Mutating a minibinder against a CGNR zinc finger protein

The binder covered a surface made of the target's N-terminal tail, an early helix, the acidic loop following it and a tryptophan from a strand much later in the chain. The target was a zinc finger CGNR domain-containing protein from Solirubrobacterales, and the minibinder had 85 residues. All structures and outcomes here came from a model's predictions, and none was measured at the bench.

Target sequence: MSNPAPGALETVRAFVNTRDIDDDIELLTGPDELVAWLGDQELLGDERDVRATPGDLRHAVELREALRAHLLSHHDQPLADSFAEILDAAARRARLTVRFTGPDETGLAPEAAGVDGALGRLLAIVAGAIADGSWPRLKACPADTCQWAFYDASRNRSAVWCDMRVCGNRAKVRGFRERTRGGDGHRH

Starting binder: MSEEQREKERELRLKMFLIQQRQGIPWDDARRVLRGVREKMAELLEERGADGFSLEELEREYLENLDRYIEEYNREERRRGRRRR

Backbone model:
Amino acid sequence: MSNPAPGALETVRAFVNTRDIDDDIELLTGPDELVAWLGDQELLGDERDVRATPGDLRHAVELREALRAHLLSHHDQPLADSFAEILDAAARRARLTVRFTGPDETGLAPEAAGVDGALGRLLAIVAGAIADGSWPRLKACPADTCQWAFYDASRNRSAVWCDMRVCGNRAKVRGFRERTRGGDGHRH
Amino acid sequence: MSEEQREKERELRLKMFLIQQRQGIPWDDARRVLRGVREKMAELLEERGADGFSLEELEREYLENLDRYIEEYNREERRRGRRRR
């Protein structure tokens, strides 16, 4: 069953999901693979012959994991300040500015080119989702072995699992075992 | 499983994902198909013992099961009336 996010927010979900923790798959294996992925997502605009450095890859992966942490926090979990700082740093590298040129131009656009610009476009999408109220619906699965990004389309914004049939059932089985074995009642 | 077998399995997981992407299977669906194949292989390895597979046999079993699970996925999508390529 597909769990796409609406509109441009799906690109942010896809970015987080370039790492599939449960299957141990990484799609961003090097600078060239990063550029190819950004191009496939139309995040490079009309730029040609974009090249990435190992530093660009490091920044992209760091941003991805900070975004994953934000999506996990949408289950009413605390978020360490360091993750917000990573998003802010990426926005600064992109030189995100408010643009008024063109009748259909979006409000935020990066001045930077290349990878920095592409990552900035992802953050512009996030800012749009915050403004339209959809951002809290983009979540990551809370199972430690999963953390797949999914969109909570439920009426009451209460979806917990990326796939109830897999991750939800794993959590129910674990909870039952803990209750029948006495659980973790000996913790602090 | 031996370390060589685990490394081969990691390589195969990416390969199986990419095969599905080239067939137009959405990421969420491809992930579920991959899980099905991995679960089937875990059962087979439990039954035969991991030492009973060469790396080539392991690859063959994974890819044959992928084909079966993709066929099942495609049948389910047609039954639901959804159009996936």

The binder's first helix lay against target Asp23, Ile25 and Leu27, while its second ran from the target's tail past Trp148 to Asp20, Asp22 and Asp23. Each round was built on and compared with the reference, the best design so far, initially the starting binder.

Round 1. Mutating binder arginine 32 to aspartate and arginine 35 to alanine was predicted to render the binder far less potent at binding the target. Arg35 had formed a salt bridge with target Asp22, while Arg32 had only grazed target Met1 and Asp163. The variant had no reliable placement. Removing positive charge beside an acidic surface was a plausible cause, but the two effects were inseparable.

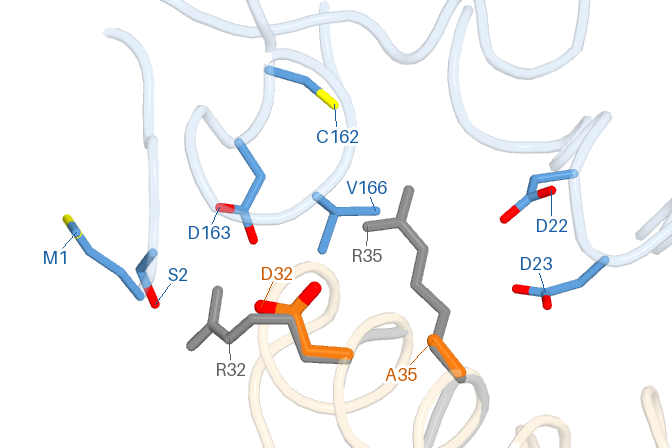
Binder arginine 32 to aspartate and arginine 35 to alanine near target Met1, Asp22 and Asp163, with old side chains gray, new ones orange and target residues blue. In every panel, a dashed line is a polar contact in that particular model; only those that persist from model to model count as bonds in the text.

Round 2. Where binder tryptophan 27 went to serine and leucine 34 to lysine, predicted affinity fell steeply. Trp27 had packed against target Ala14, Asn17, Thr18, Leu27 and Trp148, and Leu34 against target Asp23. The model could not settle on a complex. Serine was probably too small to fill that space, though the lysine may also have contributed.

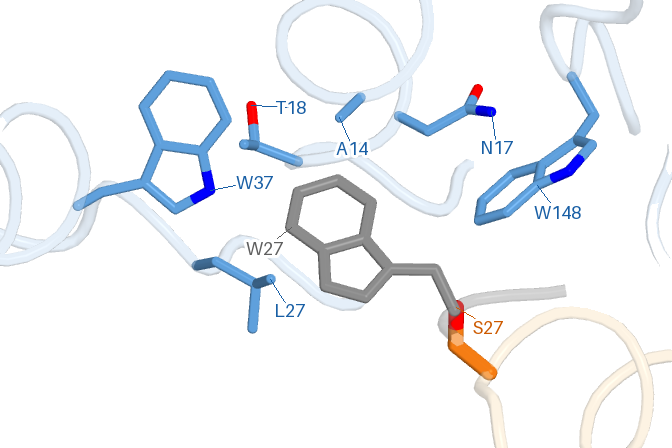
Binder tryptophan 27 to serine, with target Ala14, Asn17, Leu27 and Trp148.

Round 3. For the binder carrying aspartate 29 to serine and arginine 38 to tyrosine, modelled association was strongly disfavored relative to the reference. Asp29 had hydrogen-bonded to the backbone of target Met1. Arg38 had bonded to the backbone of target Asp22 and formed a salt bridge with Asp23, a charge pairing unavailable to tyrosine. No dependable pose emerged, and either mutation could have been responsible.

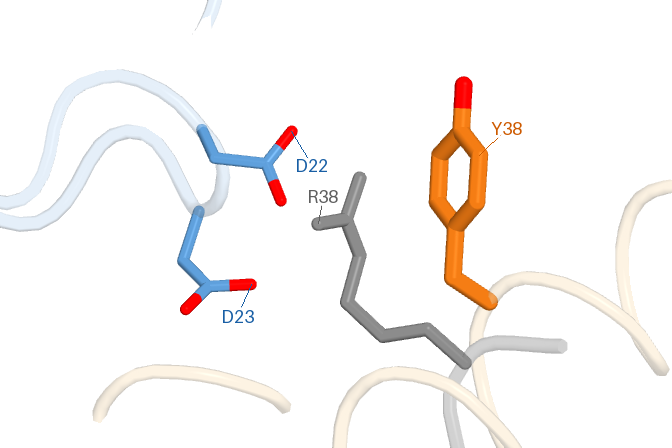
Binder arginine 38 to tyrosine, with target Asp22 and Asp23.

Round 4. Changing binder arginine 31 to lysine was expected to make the binder less potent. Arg31 had paired with target Asp20 and lain against Trp148. Lysine kept both contacts and also reached target Asp22 and Asp23, so the contacts did not explain the decline. Arginine's flat guanidinium group may have suited the tryptophan ring better than a compact amine did.

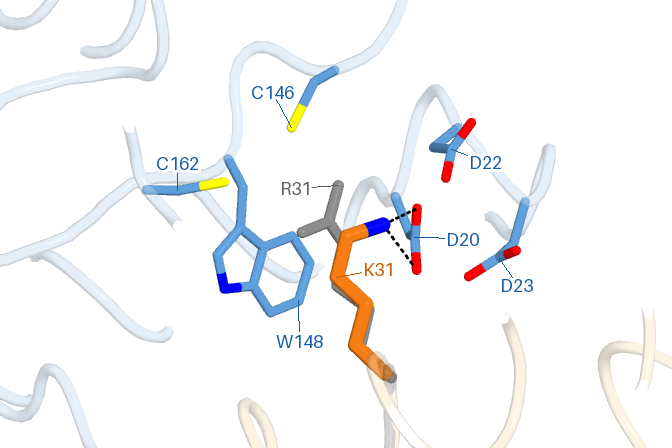
Binder arginine 31 to lysine, with target Asp20, Asp22, Asp23 and Trp148.

Round 5. With binder arginine 31 mutated to valine, computed affinity dropped sharply. The variant could not be placed with confidence. Short, branched and uncharged, valine presumably could neither pair with target Asp20 nor reach across Trp148.

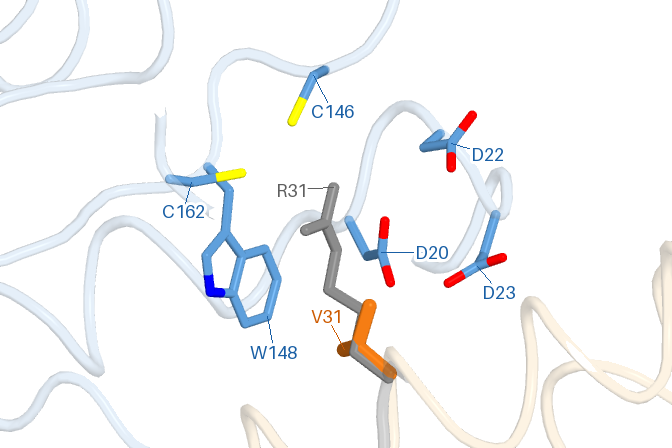
Binder arginine 31 to valine, with target Asp20, Cys146 and Trp148.

Round 6. For the binder with phenylalanine 17 to leucine and aspartate 28 to alanine, predicted association was much less favorable. Phe17 had rested on target Leu27. Asp28 had touched target Ser2, formed a salt bridge with Arg13, and hydrogen-bonded to Trp148 and the Asn3 backbone. No convincing complex remained. Alanine could supply none of those polar bonds, although the loss of the aromatic ring might also have mattered.

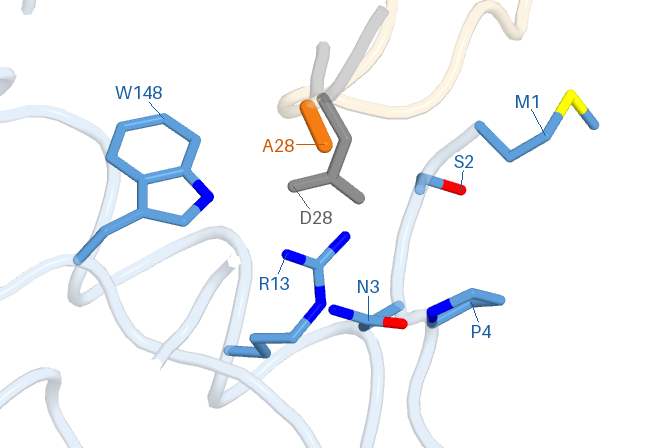
Binder aspartate 28 to alanine, with target Ser2, Asn3, Arg13 and Trp148.

Round 7. Mutating binder phenylalanine 17 to tyrosine and glutamine 21 to arginine was predicted to render the binder more potent, and this variant became the reference. Tyr17 still lay on target Leu27, and position 21 had no lasting contact before or after. Binder Trp27 exchanged target Thr18 and Leu27 for Arg13, and binder Arg31 added packing against target Asp20. The mutated residues' own contacts gave no clear reason for the gain.

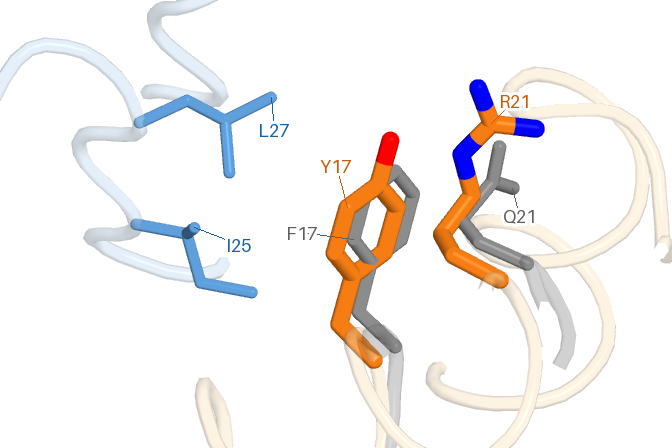
Binder phenylalanine 17 to tyrosine and glutamine 21 to arginine, with target Ile25 and Leu27.

Round 8. Where binder leucine 14 went to methionine and arginine 31 to glutamate, expected affinity fell heavily. Leu14 had only brushed target Ile25 and Leu27, whereas Arg31 had engaged target Asp20 and Trp148. The model found no trustworthy arrangement. Repulsion between glutamate and the target's aspartates seemed the likelier cause, though it was not isolated.

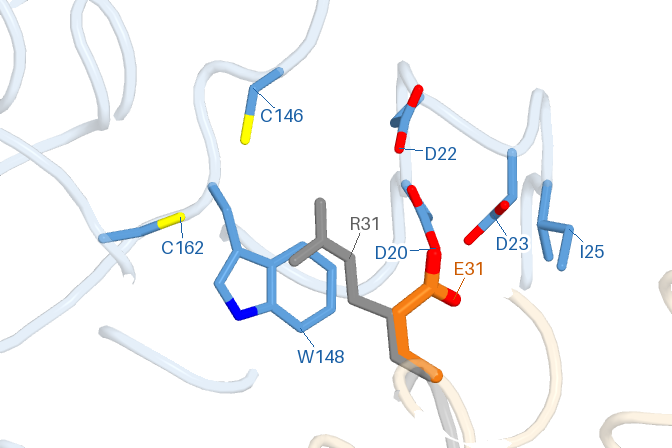
Binder arginine 31 to glutamate, with target Asp20, Asp22, Asp23 and Trp148.

Round 9. For the binder carrying arginine 13 to glutamine and glutamate 39 to arginine, modelled association was favored over the reference, and both mutations were carried forward. Binder Arg13 had hydrogen-bonded to the backbone of target Asp23 and packed against Asp23 and Ile25; glutamine merely skimmed target Ile25, Glu26 and Leu27. Position 39 lost a faint contact with target Arg170. The pose shifted, bringing binder Arg10 onto target Thr29 and binder Leu14 onto target Glu33, while binder Trp27 and Leu34 lost some packing. A more positive second helix may have suited the acidic surface, but the contacts left the cause unclear.

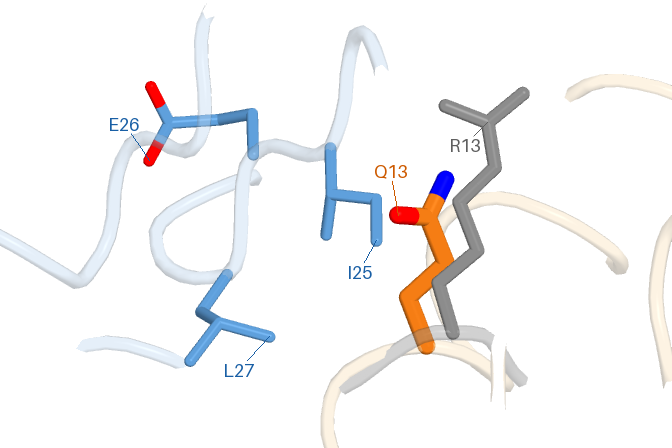
Binder arginine 13 to glutamine, with target Ile25, Glu26 and Leu27.

Round 10. Changing binder tryptophan 27 to methionine and arginine 32 to phenylalanine was expected to make the binder more potent, giving a new reference. Trp27 had contacted target Asn17, Ile25, Leu27 and Trp148. Methionine settled against target Arg13, Ala14, Asn17 and Trp148, perhaps because its flexible chain fitted between helix and strand more easily. Phe32 packed against target Met1, which arginine had hardly reached. The binder moved again, leaving target Thr29 and Glu33, placing its Gln13 and Tyr17 on target Ile25 and pairing its Arg35 with target Asp22. This round alone could not divide the credit.

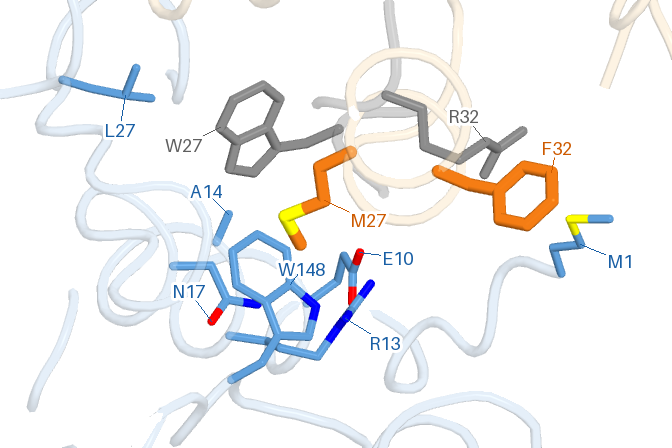
Binder tryptophan 27 to methionine and arginine 32 to phenylalanine, with target Met1, Arg13, Ala14, Asn17 and Trp148.

Round 11. With binder arginine 31 mutated to tyrosine, predicted affinity slid a long way. Tyrosine touched target Asp20, Ile25, Leu27 and Trp148 and hydrogen-bonded to the Asn17 backbone, but the salt bridges to Asp20 and Asp23 were gone. The pose shifted, and binder Met27 lost target Asn17 and Trp148. Extra packing apparently could not replace the charge.

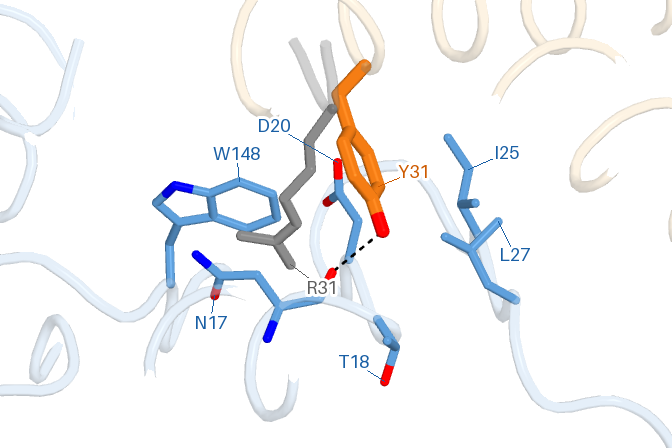
Binder arginine 31 to tyrosine, with target Asn17, Asp20, Ile25, Leu27 and Trp148.

Round 12. For the binder with glutamine 13 returned to arginine, computed association was more favorable, and the variant became the reference. Arginine kept the packing on target Ile25 and restored the hydrogen bond to the Asp23 backbone, probably thanks to its longer reach. Binder Leu34 regained target Asp23, although binder Arg31 lost its bridge to that residue. In hindsight, the gain in round 9 may have come from Arg39, though the surrounding design had since changed.

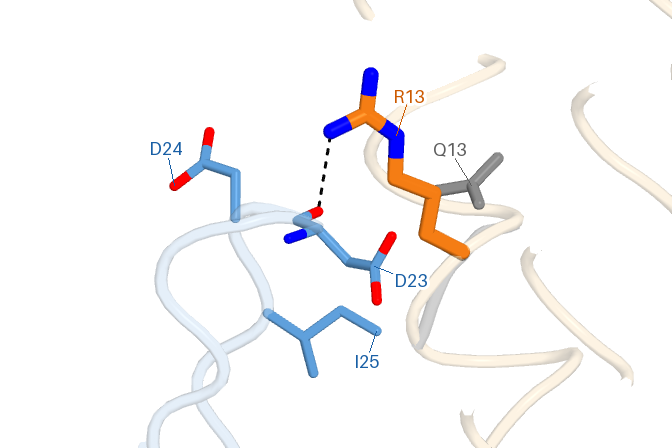
Binder glutamine 13 to arginine, with target Asp23, Asp24 and Ile25.

Round 13. Mutating binder tyrosine 17 to lysine and leucine 34 to methionine was predicted to leave the binder much less potent. Tyr17 had covered target Leu27, and Leu34 had rested on target Asp23. No reliable pose was obtained. Lysine was probably a poor substitute for a ring against leucine, but the methionine could not be cleared of blame.

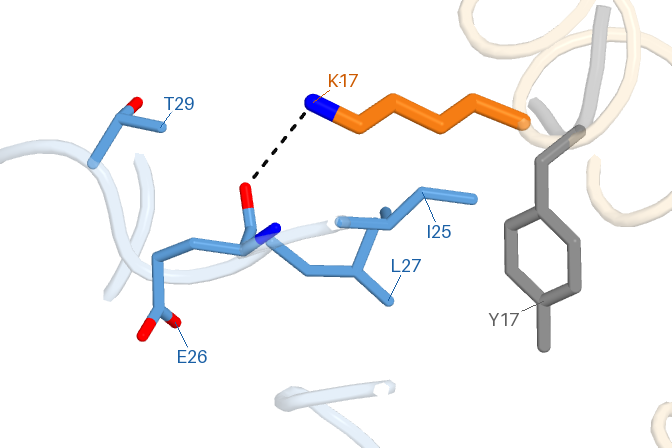
Binder tyrosine 17 to lysine, with target Ile25, Glu26, Leu27 and Thr29.

Round 14. Where binder aspartate 28 became asparagine, modelled affinity dropped substantially. Asparagine hydrogen-bonded to target Arg13, Asn17 and Trp148 and packed against Ser2 and Trp148, yet it could not keep the salt bridge with Arg13. Binder Arg35 also lost its bridge to target Asp23. Since the two side chains are nearly the same size, the negative charge appeared to be what mattered.

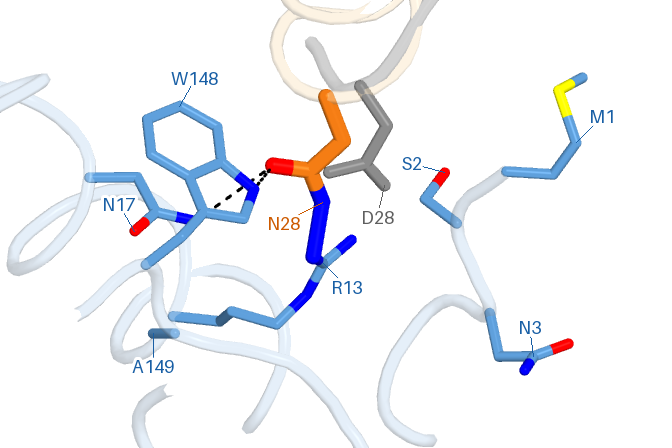
Binder aspartate 28 to asparagine, with target Ser2, Arg13, Asn17 and Trp148.

Round 15. For the binder with methionine 27 returned to tryptophan, predicted association was heavily disfavored. Methionine's contacts with target Arg13, Ala14, Asn17 and Trp148 gave way to packing on target Leu27 alone. The pose moved, and binder Arg31 stopped packing against target Asp20. Earlier designs had accommodated tryptophan, but this one seemed to prefer the slimmer chain, which supported a role for methionine in round 10.

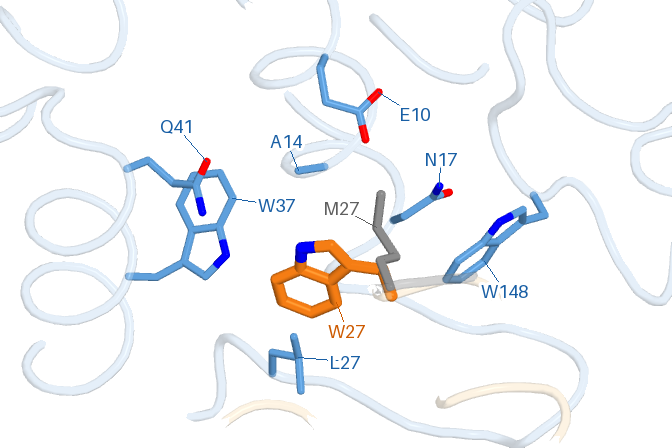
Binder methionine 27 to tryptophan, with target Ala14, Asn17, Leu27 and Trp148.

Round 16. Changing binder arginine 31 and leucine 34 both to asparagine was expected to render the binder far less potent. Asn31 still touched target Trp148 but traded the Asp20 salt bridge for a hydrogen bond. Asn34 hydrogen-bonded to target Asp23 where leucine had packed. The binder shifted, and its Arg35 separated from target Asp23 and Arg170. Neutral hydrogen bonds seemed a weak replacement for the combined charge and packing.

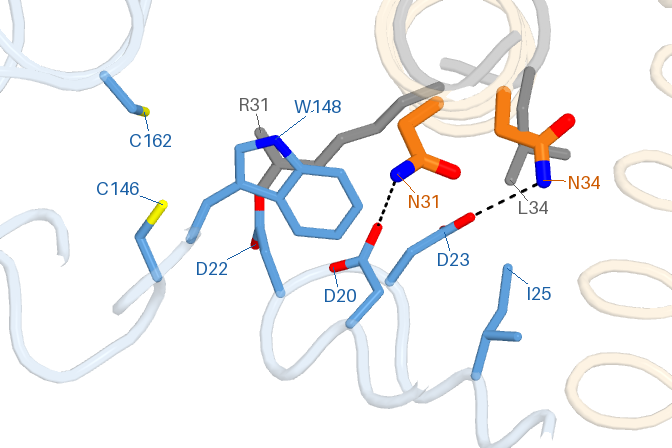
Binder arginine 31 and leucine 34 to asparagine, with target Asp20, Asp23 and Trp148.

Round 17. With binder aspartate 28 mutated to histidine and arginine 35 to tyrosine, computed affinity fell severely. Asp28 had engaged target Arg13 and Trp148, and Arg35 had bridged target Asp22 and Asp23 despite lying near the like-charged Arg170. The model gave no credible placement. Losing charge pairs at both sites was the likely reason.

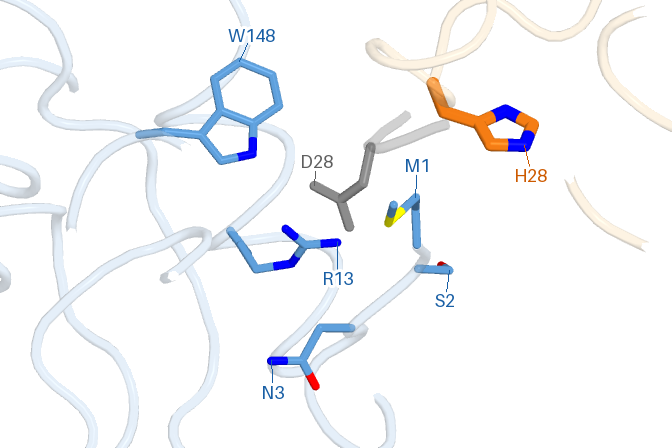
Binder aspartate 28 to histidine, with target Ser2, Asn3, Arg13 and Trp148.

Round 18. For the binder with phenylalanine 32 returned to arginine, predicted association was on par with the reference, which was retained. Packing on target Met1 dwindled to a light touch, and binder Arg35 lost its bridge to target Asp23. In exchange, binder Arg13 paired with target Asp24, and binder Asp29 and Arg38 bonded to the backbones of target Met1 and Asp22, respectively. Phenylalanine thus looked dispensable, again pointing to methionine in round 10.

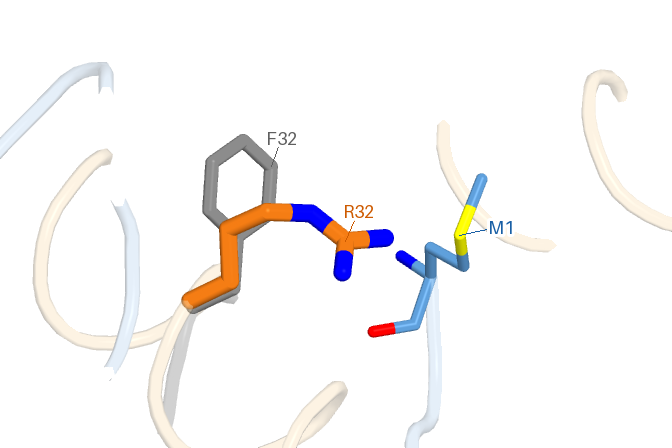
Binder phenylalanine 32 to arginine, with target Met1.

The best design overall came from round 12. It had a confidently modelled interface and was predicted to bind far better than the start. It carried phenylalanine 17 to tyrosine, glutamine 21 to arginine, tryptophan 27 to methionine, arginine 32 to phenylalanine and glutamate 39 to arginine.

Final binder: MSEEQREKERELRLKMYLIQRRQGIPMDDARFVLRGVRRKMAELLEERGADGFSLEELEREYLENLDRYIEEYNREERRRGRRRR

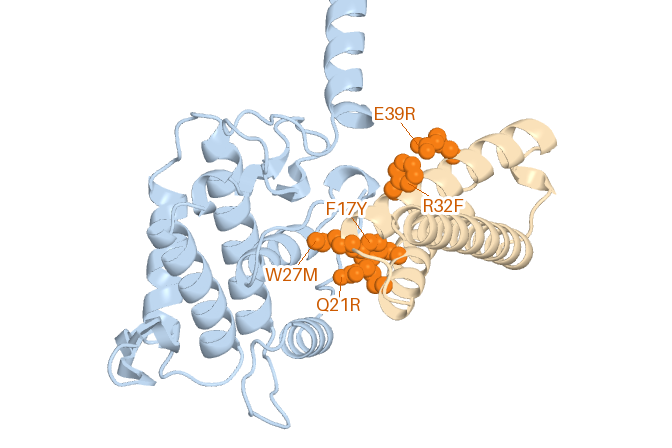
The final complex, with the target pale blue, the binder pale orange and side chains that differ from the start as orange spheres.

The predictions favored three neighboring binder residues around target Trp148: a flexible, hydrophobic methionine at 27 against the target helix, a negatively charged aspartate at 28 facing target Arg13, and arginine at 31 paired with target Asp20. They also favored arginine at binder position 13, reaching the backbone of target Asp23. With less certainty, because these positions changed only in pairs, they favored an aromatic ring at 17 over target Leu27, leucine at 34, and arginines at 35 and 38 facing target Asp22 and Asp23. Binder position 32 accepted phenylalanine or arginine, while the arginines at 21 and 39 had no demonstrated role of their own.

The changes to avoid, according to the predictions, were replacing binder Arg31 (even with lysine), neutralizing binder Asp28 and putting tryptophan back at 27 in the final design. Added hydrogen bonds or packing did not make up for losing the salt bridges at 28 and 31.